Shaping a minibinder for a Deinococcus acyl-CoA thioester hydrolase

The starting design is an 85-residue minibinder that lays its sheet against a helix of the target, an acyl-CoA thioester hydrolase from Deinococcus, and pairs its fourth strand with a target strand.

Target sequence: MKLSIPDADTLWATLPAARRHEVVLMVGTEHLDELDHVNNTVYLVWCEAAARAHADRLRMGTEALRALGAVPVARQHVINYHRPALLGDRLRVRTALTVHAGVRSVRAYTIDRLNDGDPPEQGIRLAECQTEWVWVDPVSGRPRRTPVEVIRRFGFTVEGPGQEQG

Starting binder: DIFELFSNPEFIEEIKELARRDPEELLEFLKERLEEEVGLSEILRFDVYPDGGVSLTFRLDDGEEYTIYFYYSNGRFIVIVVENN

Predicted starting complex, target first:
Amino acid sequence: MKLSIPDADTLWATLPAARRHEVVLMVGTEHLDELDHVNNTVYLVWCEAAARAHADRLRMGTEALRALGAVPVARQHVINYHRPALLGDRLRVRTALTVHAGVRSVRAYTIDRLNDGDPPEQGIRLAECQTEWVWVDPVSGRPRRTPVEVIRRFGFTVEGPGQEQG
Amino acid sequence: DIFELFSNPEFIEEIKELARRDPEELLEFLKERLEEEVGLSEILRFDVYPDGGVSLTFRLDDGEEYTIYFYYSNGRFIVIVVENN
Repeated sequence: MKLSIPDADTLWATLPAARRHEVVLMVGTEHLDELDHVNNTVYLVWCEAAARAHADRLRMGTEALRALGAVPVARQHVINYHRPALLGDRLRVRTALTVHAGVRSVRAYTIDRLNDGDPPEQGIRLAECQTEWVWVDPVSGRPRRTPVEVIRRFGFTVEGPGQEQG
Repeated sequence: DIFELFSNPEFIEEIKELARRDPEELLEFLKERLEEEVGLSEILRFDVYPDGGVSLTFRLDDGEEYTIYFYYSNGRFIVIVVENN
């Protein structure tokens, strides 16, 4: 049975711009194993690059998050592999924050191969991924509620008495 | 072609050595090579991380923008070229 992973591409038009990001990257020789196949763990490196680019665009990179006293730690990755990536492929990685609840966030990704000369919407699906993040205090390592500034910056609505409003 | 430049193994090794040694020398090297090989218009951002990783965001003369990320993974320097839209 195939795991149900939200398709970030399907969610793309329905989400605020702050919740989503898209990058294009190329498969290089350092991504290959000794059999000239892309190592399946490298797909997670591509996802992380897209997530970092997203956070950087919003000025919520690692340094900013540490200053706010909260950093995300991956709890689970789920990846469905459909087709292999090949050396020289141009990949479109779309990412979206789909859920935020308390100390958890969920980020979905799609990885598509683009063909030269084709419109971007004609990419070929290679993989999809979902990552569950737990927000922690970077000093103690204990889970903590996501700072309100982070929630707001990524386009979520802050509800109730306010999370981490001291 | 930006991807063709960053596919060159000798160029990647030089980047890796400079990133370990001196981020400002890396920035100057990248500026010179980008101007020479592809037509650099503007450096938009250069970030250096506590773990020694770097990223460089720039715009070429054709208006296209890119970010280059240098990731450390298991003691290896992995270079990711990201095209910004």

On the binder's third strand, Tyr69 and Tyr71 cover the target helix around Ala49, Arg52 and Ala53. On the fourth, Ile80 rests on target Leu25 and Val45, Val82 meets target Val23, and Glu83 makes a backbone hydrogen bond with target Val24 and a salt bridge with target Arg90. Binder Phe3 leans on target Leu25 and Met26.

All structures and changes in binding here are computed, and none is measured. Each trial alters the baseline, meaning the best design so far, and changes always refer to the binder.

Problem 1. What does F3L do in the first helix?

Solution. It comes out behind in the prediction and is dropped. Phe3 lies against target Leu25 and Met26, whereas the leucine variant cannot be placed reliably. The broad aromatic ring may cover this nonpolar patch better.

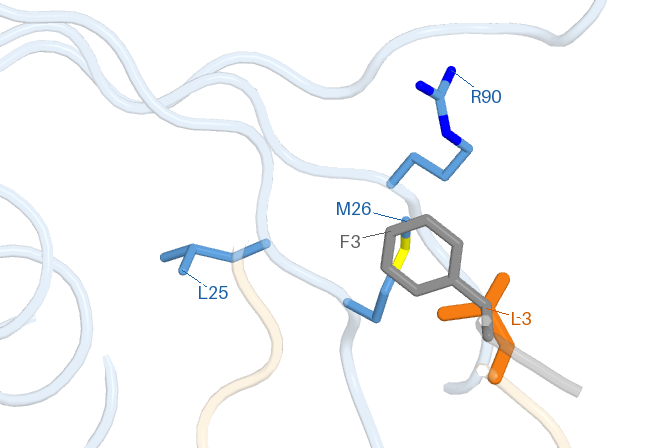
F3L near target Leu25, Met26 and Arg90, with the old side chain gray, the new one orange and target residues blue. The close-ups each come from a single predicted structure, whose polar contacts are dashed; the text counts only contacts that most of the models share.

Problem 2. How does Y71M fare on the third strand?

Solution. It comes out far ahead in the prediction and becomes the baseline. Tyrosine touches target Ala49 and Arg52, and methionine extends that coverage to Val45 and Glu48. A flexible nonpolar chain probably follows the helix surface better than a rigid ring. Binder Lys16 also gains a salt bridge with target Glu30.

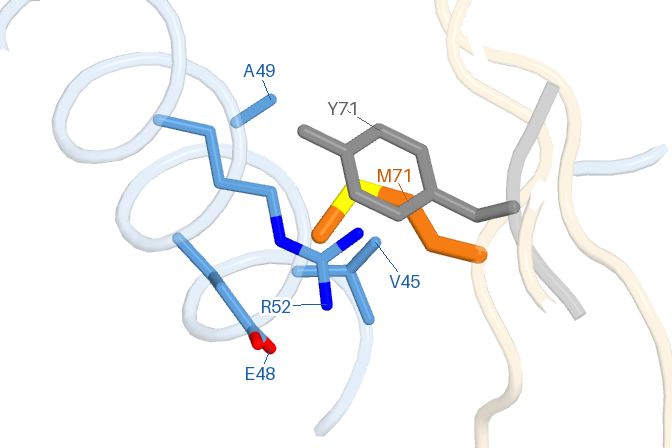
Y71M beside target Val45, Glu48, Ala49 and Arg52.

Problem 3. What follows from V79I on the fourth strand?

Solution. The prediction is essentially unchanged, so valine stays. Either residue hydrogen-bonds to target Glu30 and His31 through its backbone, which may be why an extra methyl group matters little.

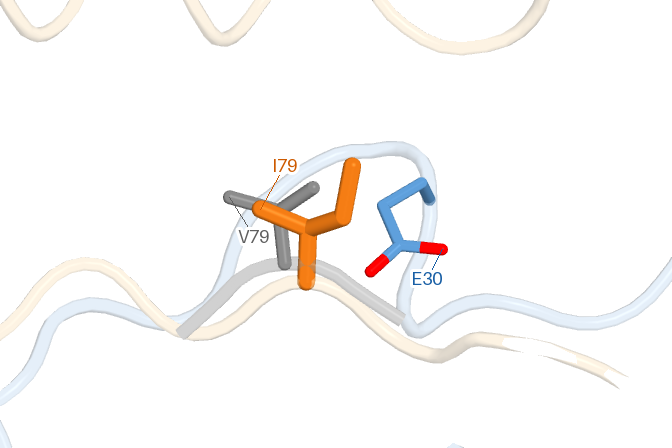
V79I beside target Glu30.

Problem 4. What is the effect of I80K+E83L, both on the fourth strand?

Solution. The pair is predicted to be severely damaging and is discarded. In the baseline, Ile80 sits against target Leu25, His31 and Val45, and Glu83 pairs with target Arg90. The variant finds no dependable placement. Burying lysine's charge in a largely nonpolar site is a plausible cause, but the salt bridge is removed too, and neither change is isolated.

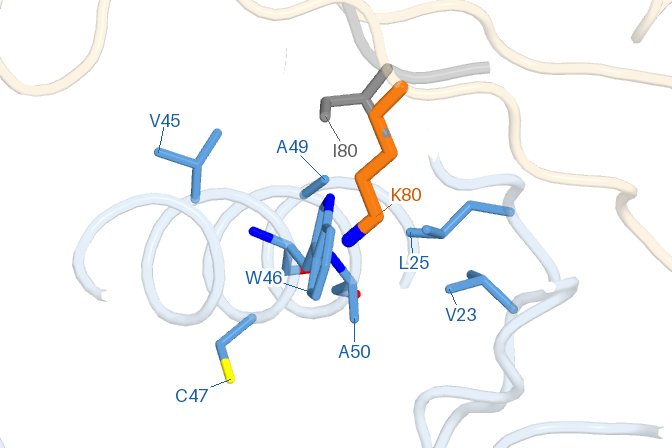
I80K laid onto the earlier design's pose, near target Leu25, Val45, Trp46 and Ala49.

Problem 5. How does E83S compare with the baseline?

Solution. It is predicted to be tolerated, without gain, and is not kept. Serine gives up glutamate's salt bridge to target Arg90 and its packing against Val24, but preserves the backbone hydrogen bond to Val24. Strand pairing seems to matter more here than the side chain.

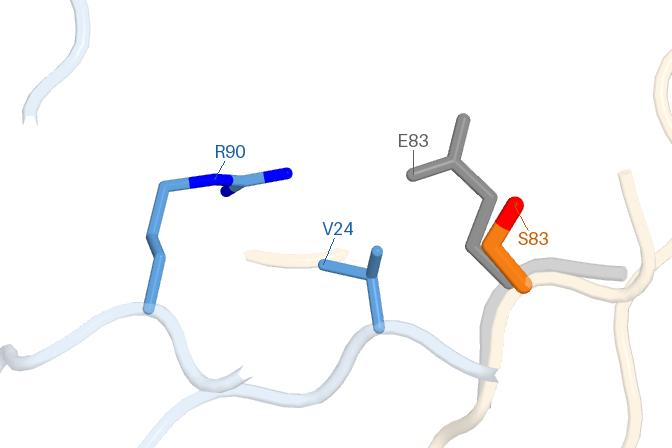
E83S with target Val24 and Arg90.

Problem 6. What happens with I12Y+E83M, in the second helix and fourth strand?

Solution. This variant falls far behind in the prediction and is set aside. Tyr12 touches target Glu30 as isoleucine does, while Met83 holds target Val24 but loses the Arg90 salt bridge. Since serine loses that bridge harmlessly, suspicion falls on the bulky tyrosine, though the contacts do not settle the cause.

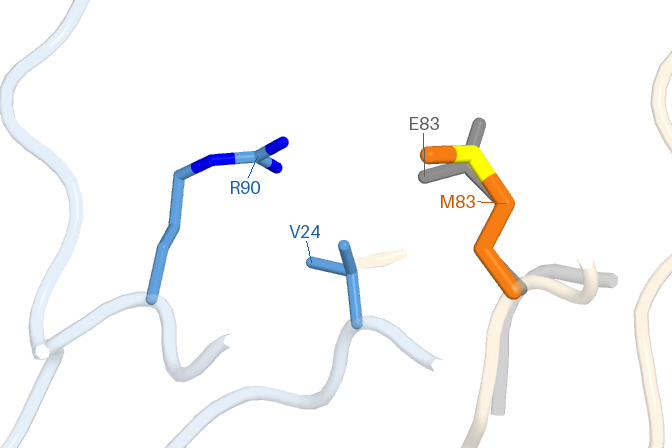
E83M with target Val24 and Arg90.

Problem 7. What does M71V do on the third strand?

Solution. It is predicted to be damaging, and methionine remains. Valine touches only target Val45, giving up Glu48, Ala49 and Arg52. Nonpolar character alone appears insufficient: the short, branched side chain lacks methionine's reach along the helix.

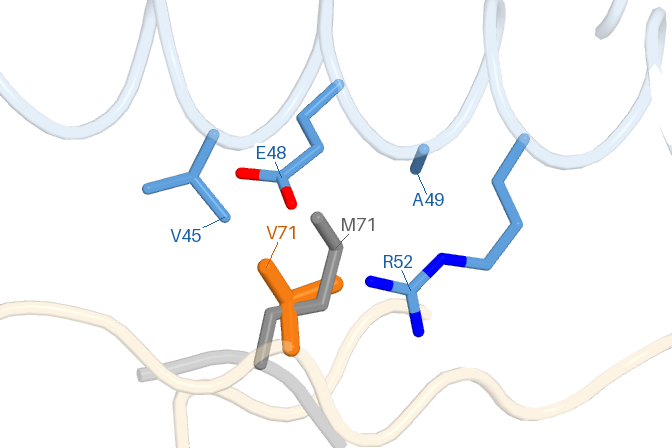
M71V beside target Val45, Glu48, Ala49 and Arg52.

Problem 8. How does Y69F fare on the same strand?

Solution. It is predicted to be advantageous and joins the baseline. Removing the hydroxyl costs hydrogen bonds to target Asp56 and the Ala53 backbone, but the ring stays on Arg52 and Ala53 and now meets Ala49. Those bonds may not repay the cost of taking a hydroxyl out of water. Nearby, binder Ile80 trades target Leu25 for Trp46, and binder Glu83 loses its salt bridge.

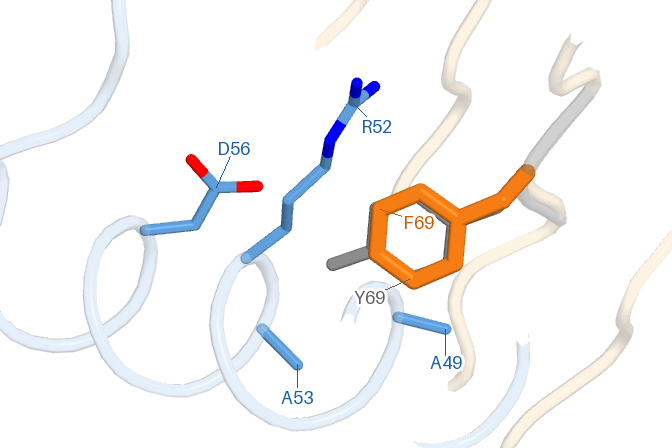
Y69F with target Ala49, Arg52, Ala53 and Asp56.

Problem 9. What comes of I80Y on the fourth strand?

Solution. The prediction puts it far behind, and the baseline holds. Isoleucine nestles among target His31, Val45, Trp46 and Ala49, but with tyrosine no trustworthy arrangement emerges. The site is probably too tight for a large ring with a polar tip.

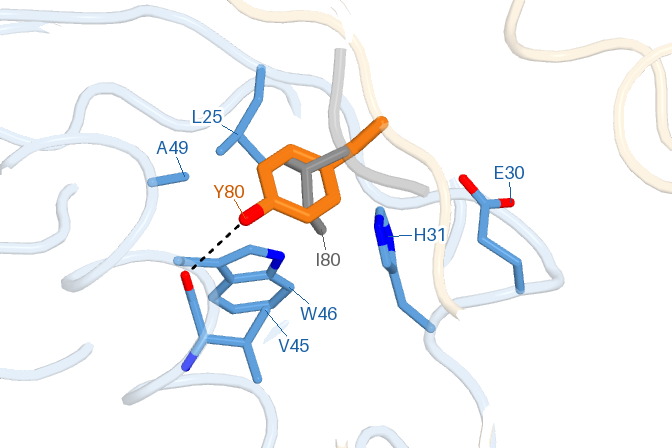
I80Y near target His31, Val45, Trp46 and Ala49.

Problem 10. What is the effect of E83P, near the end of that strand?

Solution. It is predicted to be very damaging and is rejected. Glutamate's backbone hydrogen bond with target Val24 disappears, and proline only grazes that residue. Proline has no amide hydrogen and restricts the backbone, so it likely disrupts the pairing that serine preserves. The salt bridge from binder Lys16 to target Glu30 also goes.

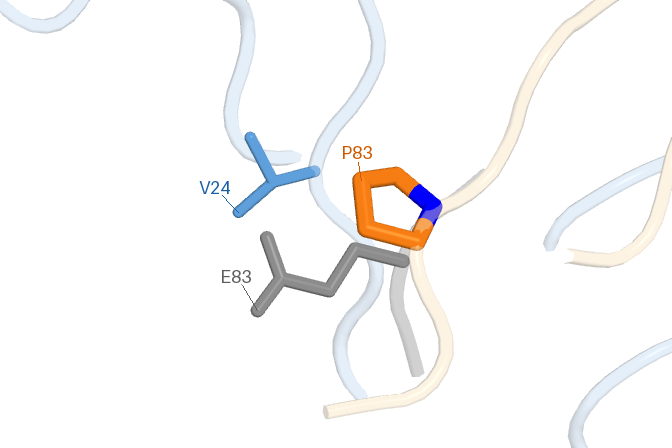
E83P beside target Val24.

Problem 11. How does I80V+E83K fare on the fourth strand?

Solution. The pair comes out ahead in the prediction, and both changes enter the baseline. Val80 keeps target Trp46 and Ala49 while releasing His31 and Val45, and Lys83 retains the backbone bond to target Val24. Valine may fit the tight site more easily, and lysine may suit a target with acidic groups nearby, although it forms no salt bridge. Neither change can be credited alone.

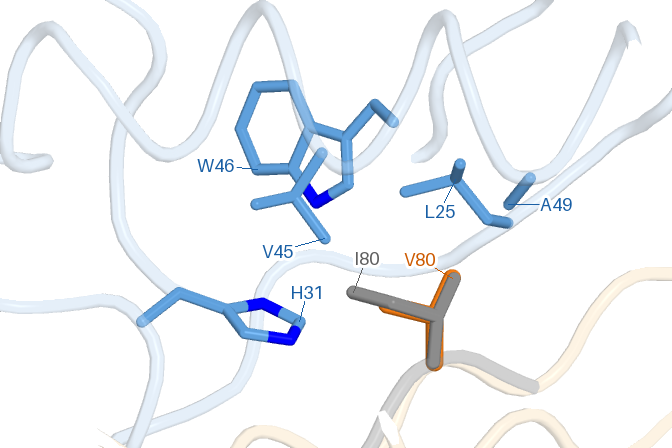
I80V near target His31, Val45, Trp46 and Ala49.

Problem 12. What does F77M do, early in the fourth strand?

Solution. It comes out level in the prediction, so phenylalanine stays. Both side chains merely brush target Glu30, suggesting that this position contributes little directly.

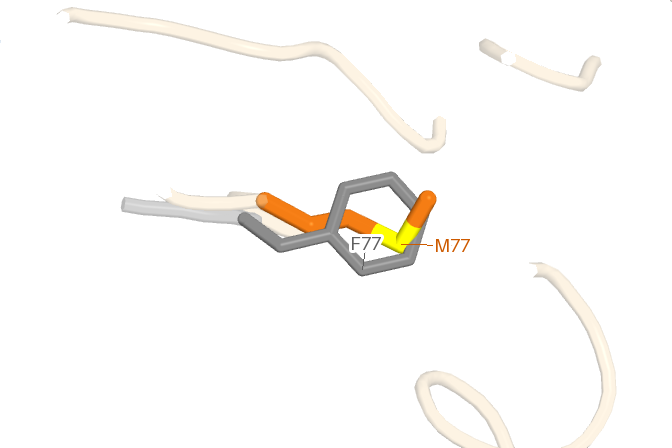
F77M, with no target residue close enough to be drawn.

Problem 13. What follows from F69M+F77Y, on the third and fourth strands?

Solution. Together they are predicted to be damaging, and neither is kept. Met69 meets the same target residues as phenylalanine, Ala49, Arg52 and Ala53, and position 77 still only skims target Glu30. The contacts leave the loss unexplained. A flat ring may pack better at 69, but the added hydroxyl at 77 could also be responsible.

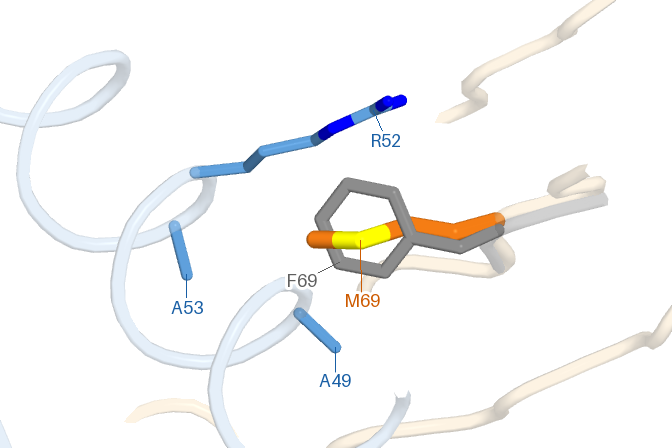
F69M beside target Ala49, Arg52 and Ala53.

Problem 14. What happens with V81I+V82H, neighbours on the fourth strand?

Solution. The design lands far behind in the prediction and is dropped. Ile81 gains a backbone bond to target Val24, which valine hardly touches, but His82 abandons valine's partners, target Val23 and Leu25, for His21 and the Glu22 backbone. The binder shifts, and its Phe3 leaves target Leu25 and Met26. Polar histidine may be a poor match for the nonpolar patch, though the two changes are not separated.

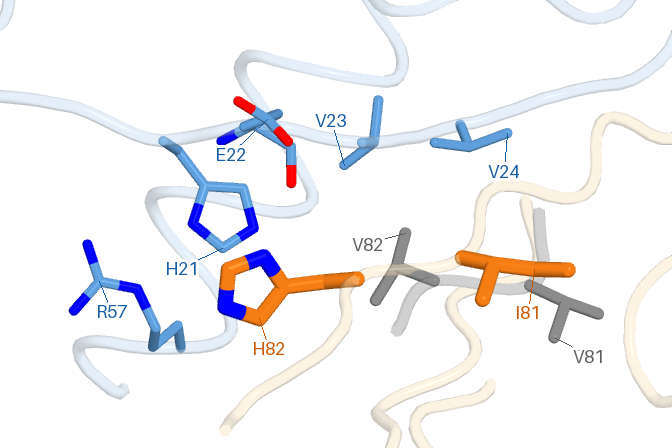
V81I+V82H near target His21, Glu22, Val23 and Val24, with the old binder laid onto the new pose.

Problem 15. How does V82L compare with the baseline?

Solution. It is predicted to be tolerated but no better, and valine stays. Leucine keeps target Val23 and Leu25 and also reaches Ala49. There seems to be room for a larger nonpolar side chain, with no reward for filling it.

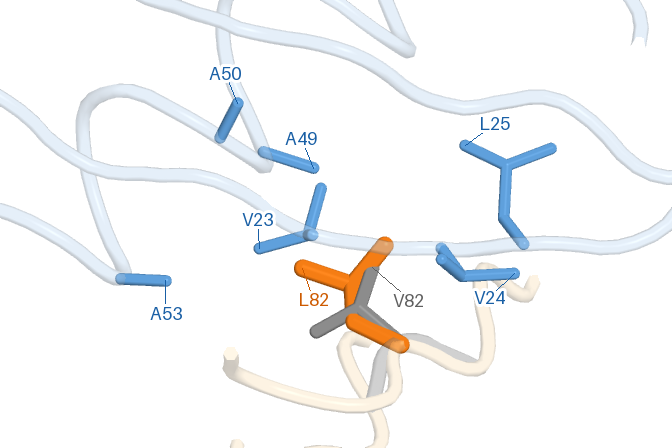
V82L near target Val23, Leu25 and Ala49.

Problem 16. What does R76K do, early in the fourth strand?

Solution. The prediction hardly moves, and arginine is retained. Arg76 hydrogen-bonds to the backbone of target Glu30 and Leu32, while lysine makes no lasting contact. Those bonds therefore look dispensable, at least when the side chain stays long and positively charged.

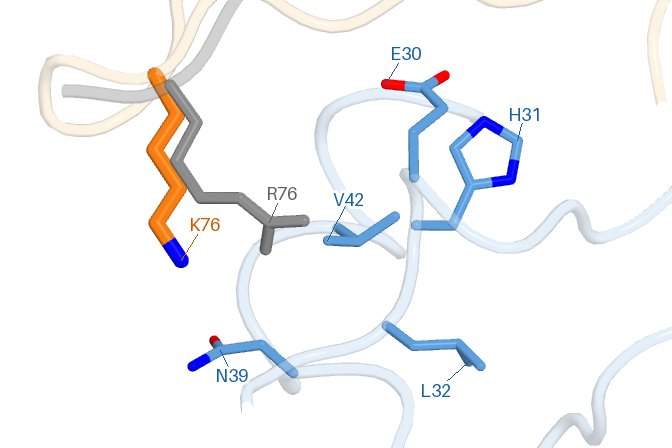
R76K near target Glu30, His31 and Leu32.

Problem 17. What does R76F do at the same position?

Solution. It is predicted to be strongly damaging and is not adopted. In place of arginine's hydrogen bonds, the ring settles against target Glu30, His31, Val42 and Val45. The binder shifts, taking its Phe3 off target Leu25 and Met26 and its Ile12 off target Glu30. The new local packing apparently comes at the expense of the wider fit.

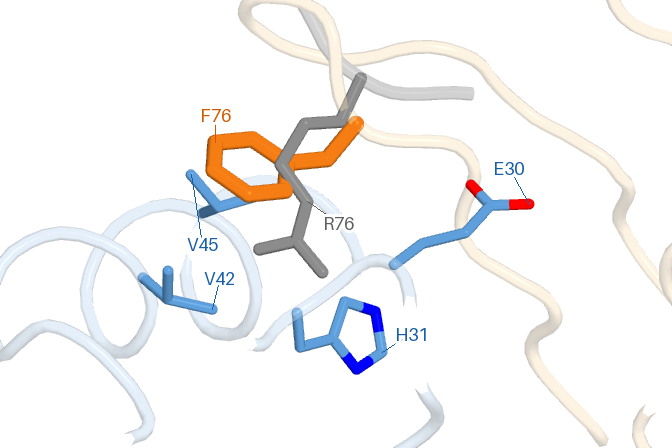
R76F with target Glu30, His31, Val42 and Val45, the old binder laid onto the new pose.

Problem 18. How does R76L+V82L fare?

Solution. It comes out behind in the prediction, leaving the baseline in place. Leu76 loses arginine's hydrogen bonds and makes only glancing contact with target Thr41 and Val42. Leu82 keeps target Val23 but exchanges Leu25 for Ala49 and Ala53. Because V82L alone is tolerated, the loss probably comes from R76L or from the combination.

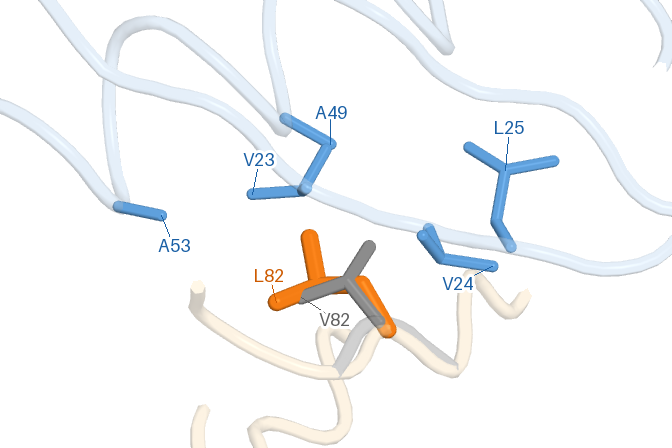
V82L near target Val23, Leu25, Ala49 and Ala53.

The best design overall carries Y69F+Y71M+I80V+E83K. It comes out far ahead of the start in the prediction, and its interface is modelled with confidence.

Final binder: DIFELFSNPEFIEEIKELARRDPEELLEFLKERLEEEVGLSEILRFDVYPDGGVSLTFRLDDGEEYTIFFMYSNGRFIVVVVKNN

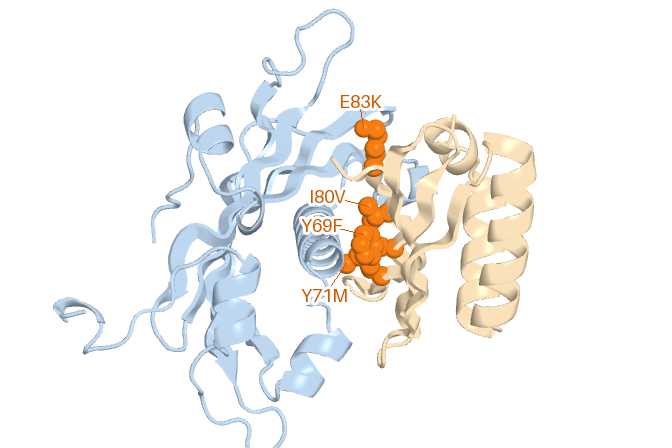
The final complex, with the target pale blue, the binder pale orange and side chains that differ from the start as orange spheres.

Against this target, the predictions favor a binder sheet that presents well-fitted nonpolar side chains to the helix from target Val45 to Ala53. Binder position 71 does best with long, flexible methionine, ahead of tyrosine and valine, and position 69 prefers phenylalanine to tyrosine. Position 80 suits compact valine or isoleucine, while designs with tyrosine or lysine there fall far behind.

Along the target strand, the predictions favor phenylalanine at binder position 3 over target Leu25 and Met26, and valine or leucine at 82 over target Val23. Position 83 needs its backbone bond to target Val24 more than any salt bridge, so proline is to be avoided. Near target Glu30, position 79 bonds through its backbone and accepts valine or isoleucine, while 76 is best left as arginine or lysine, avoiding nonpolar replacements. Added contacts are no advantage in these predictions when they come with a shift that pulls the binder's helices off their patches.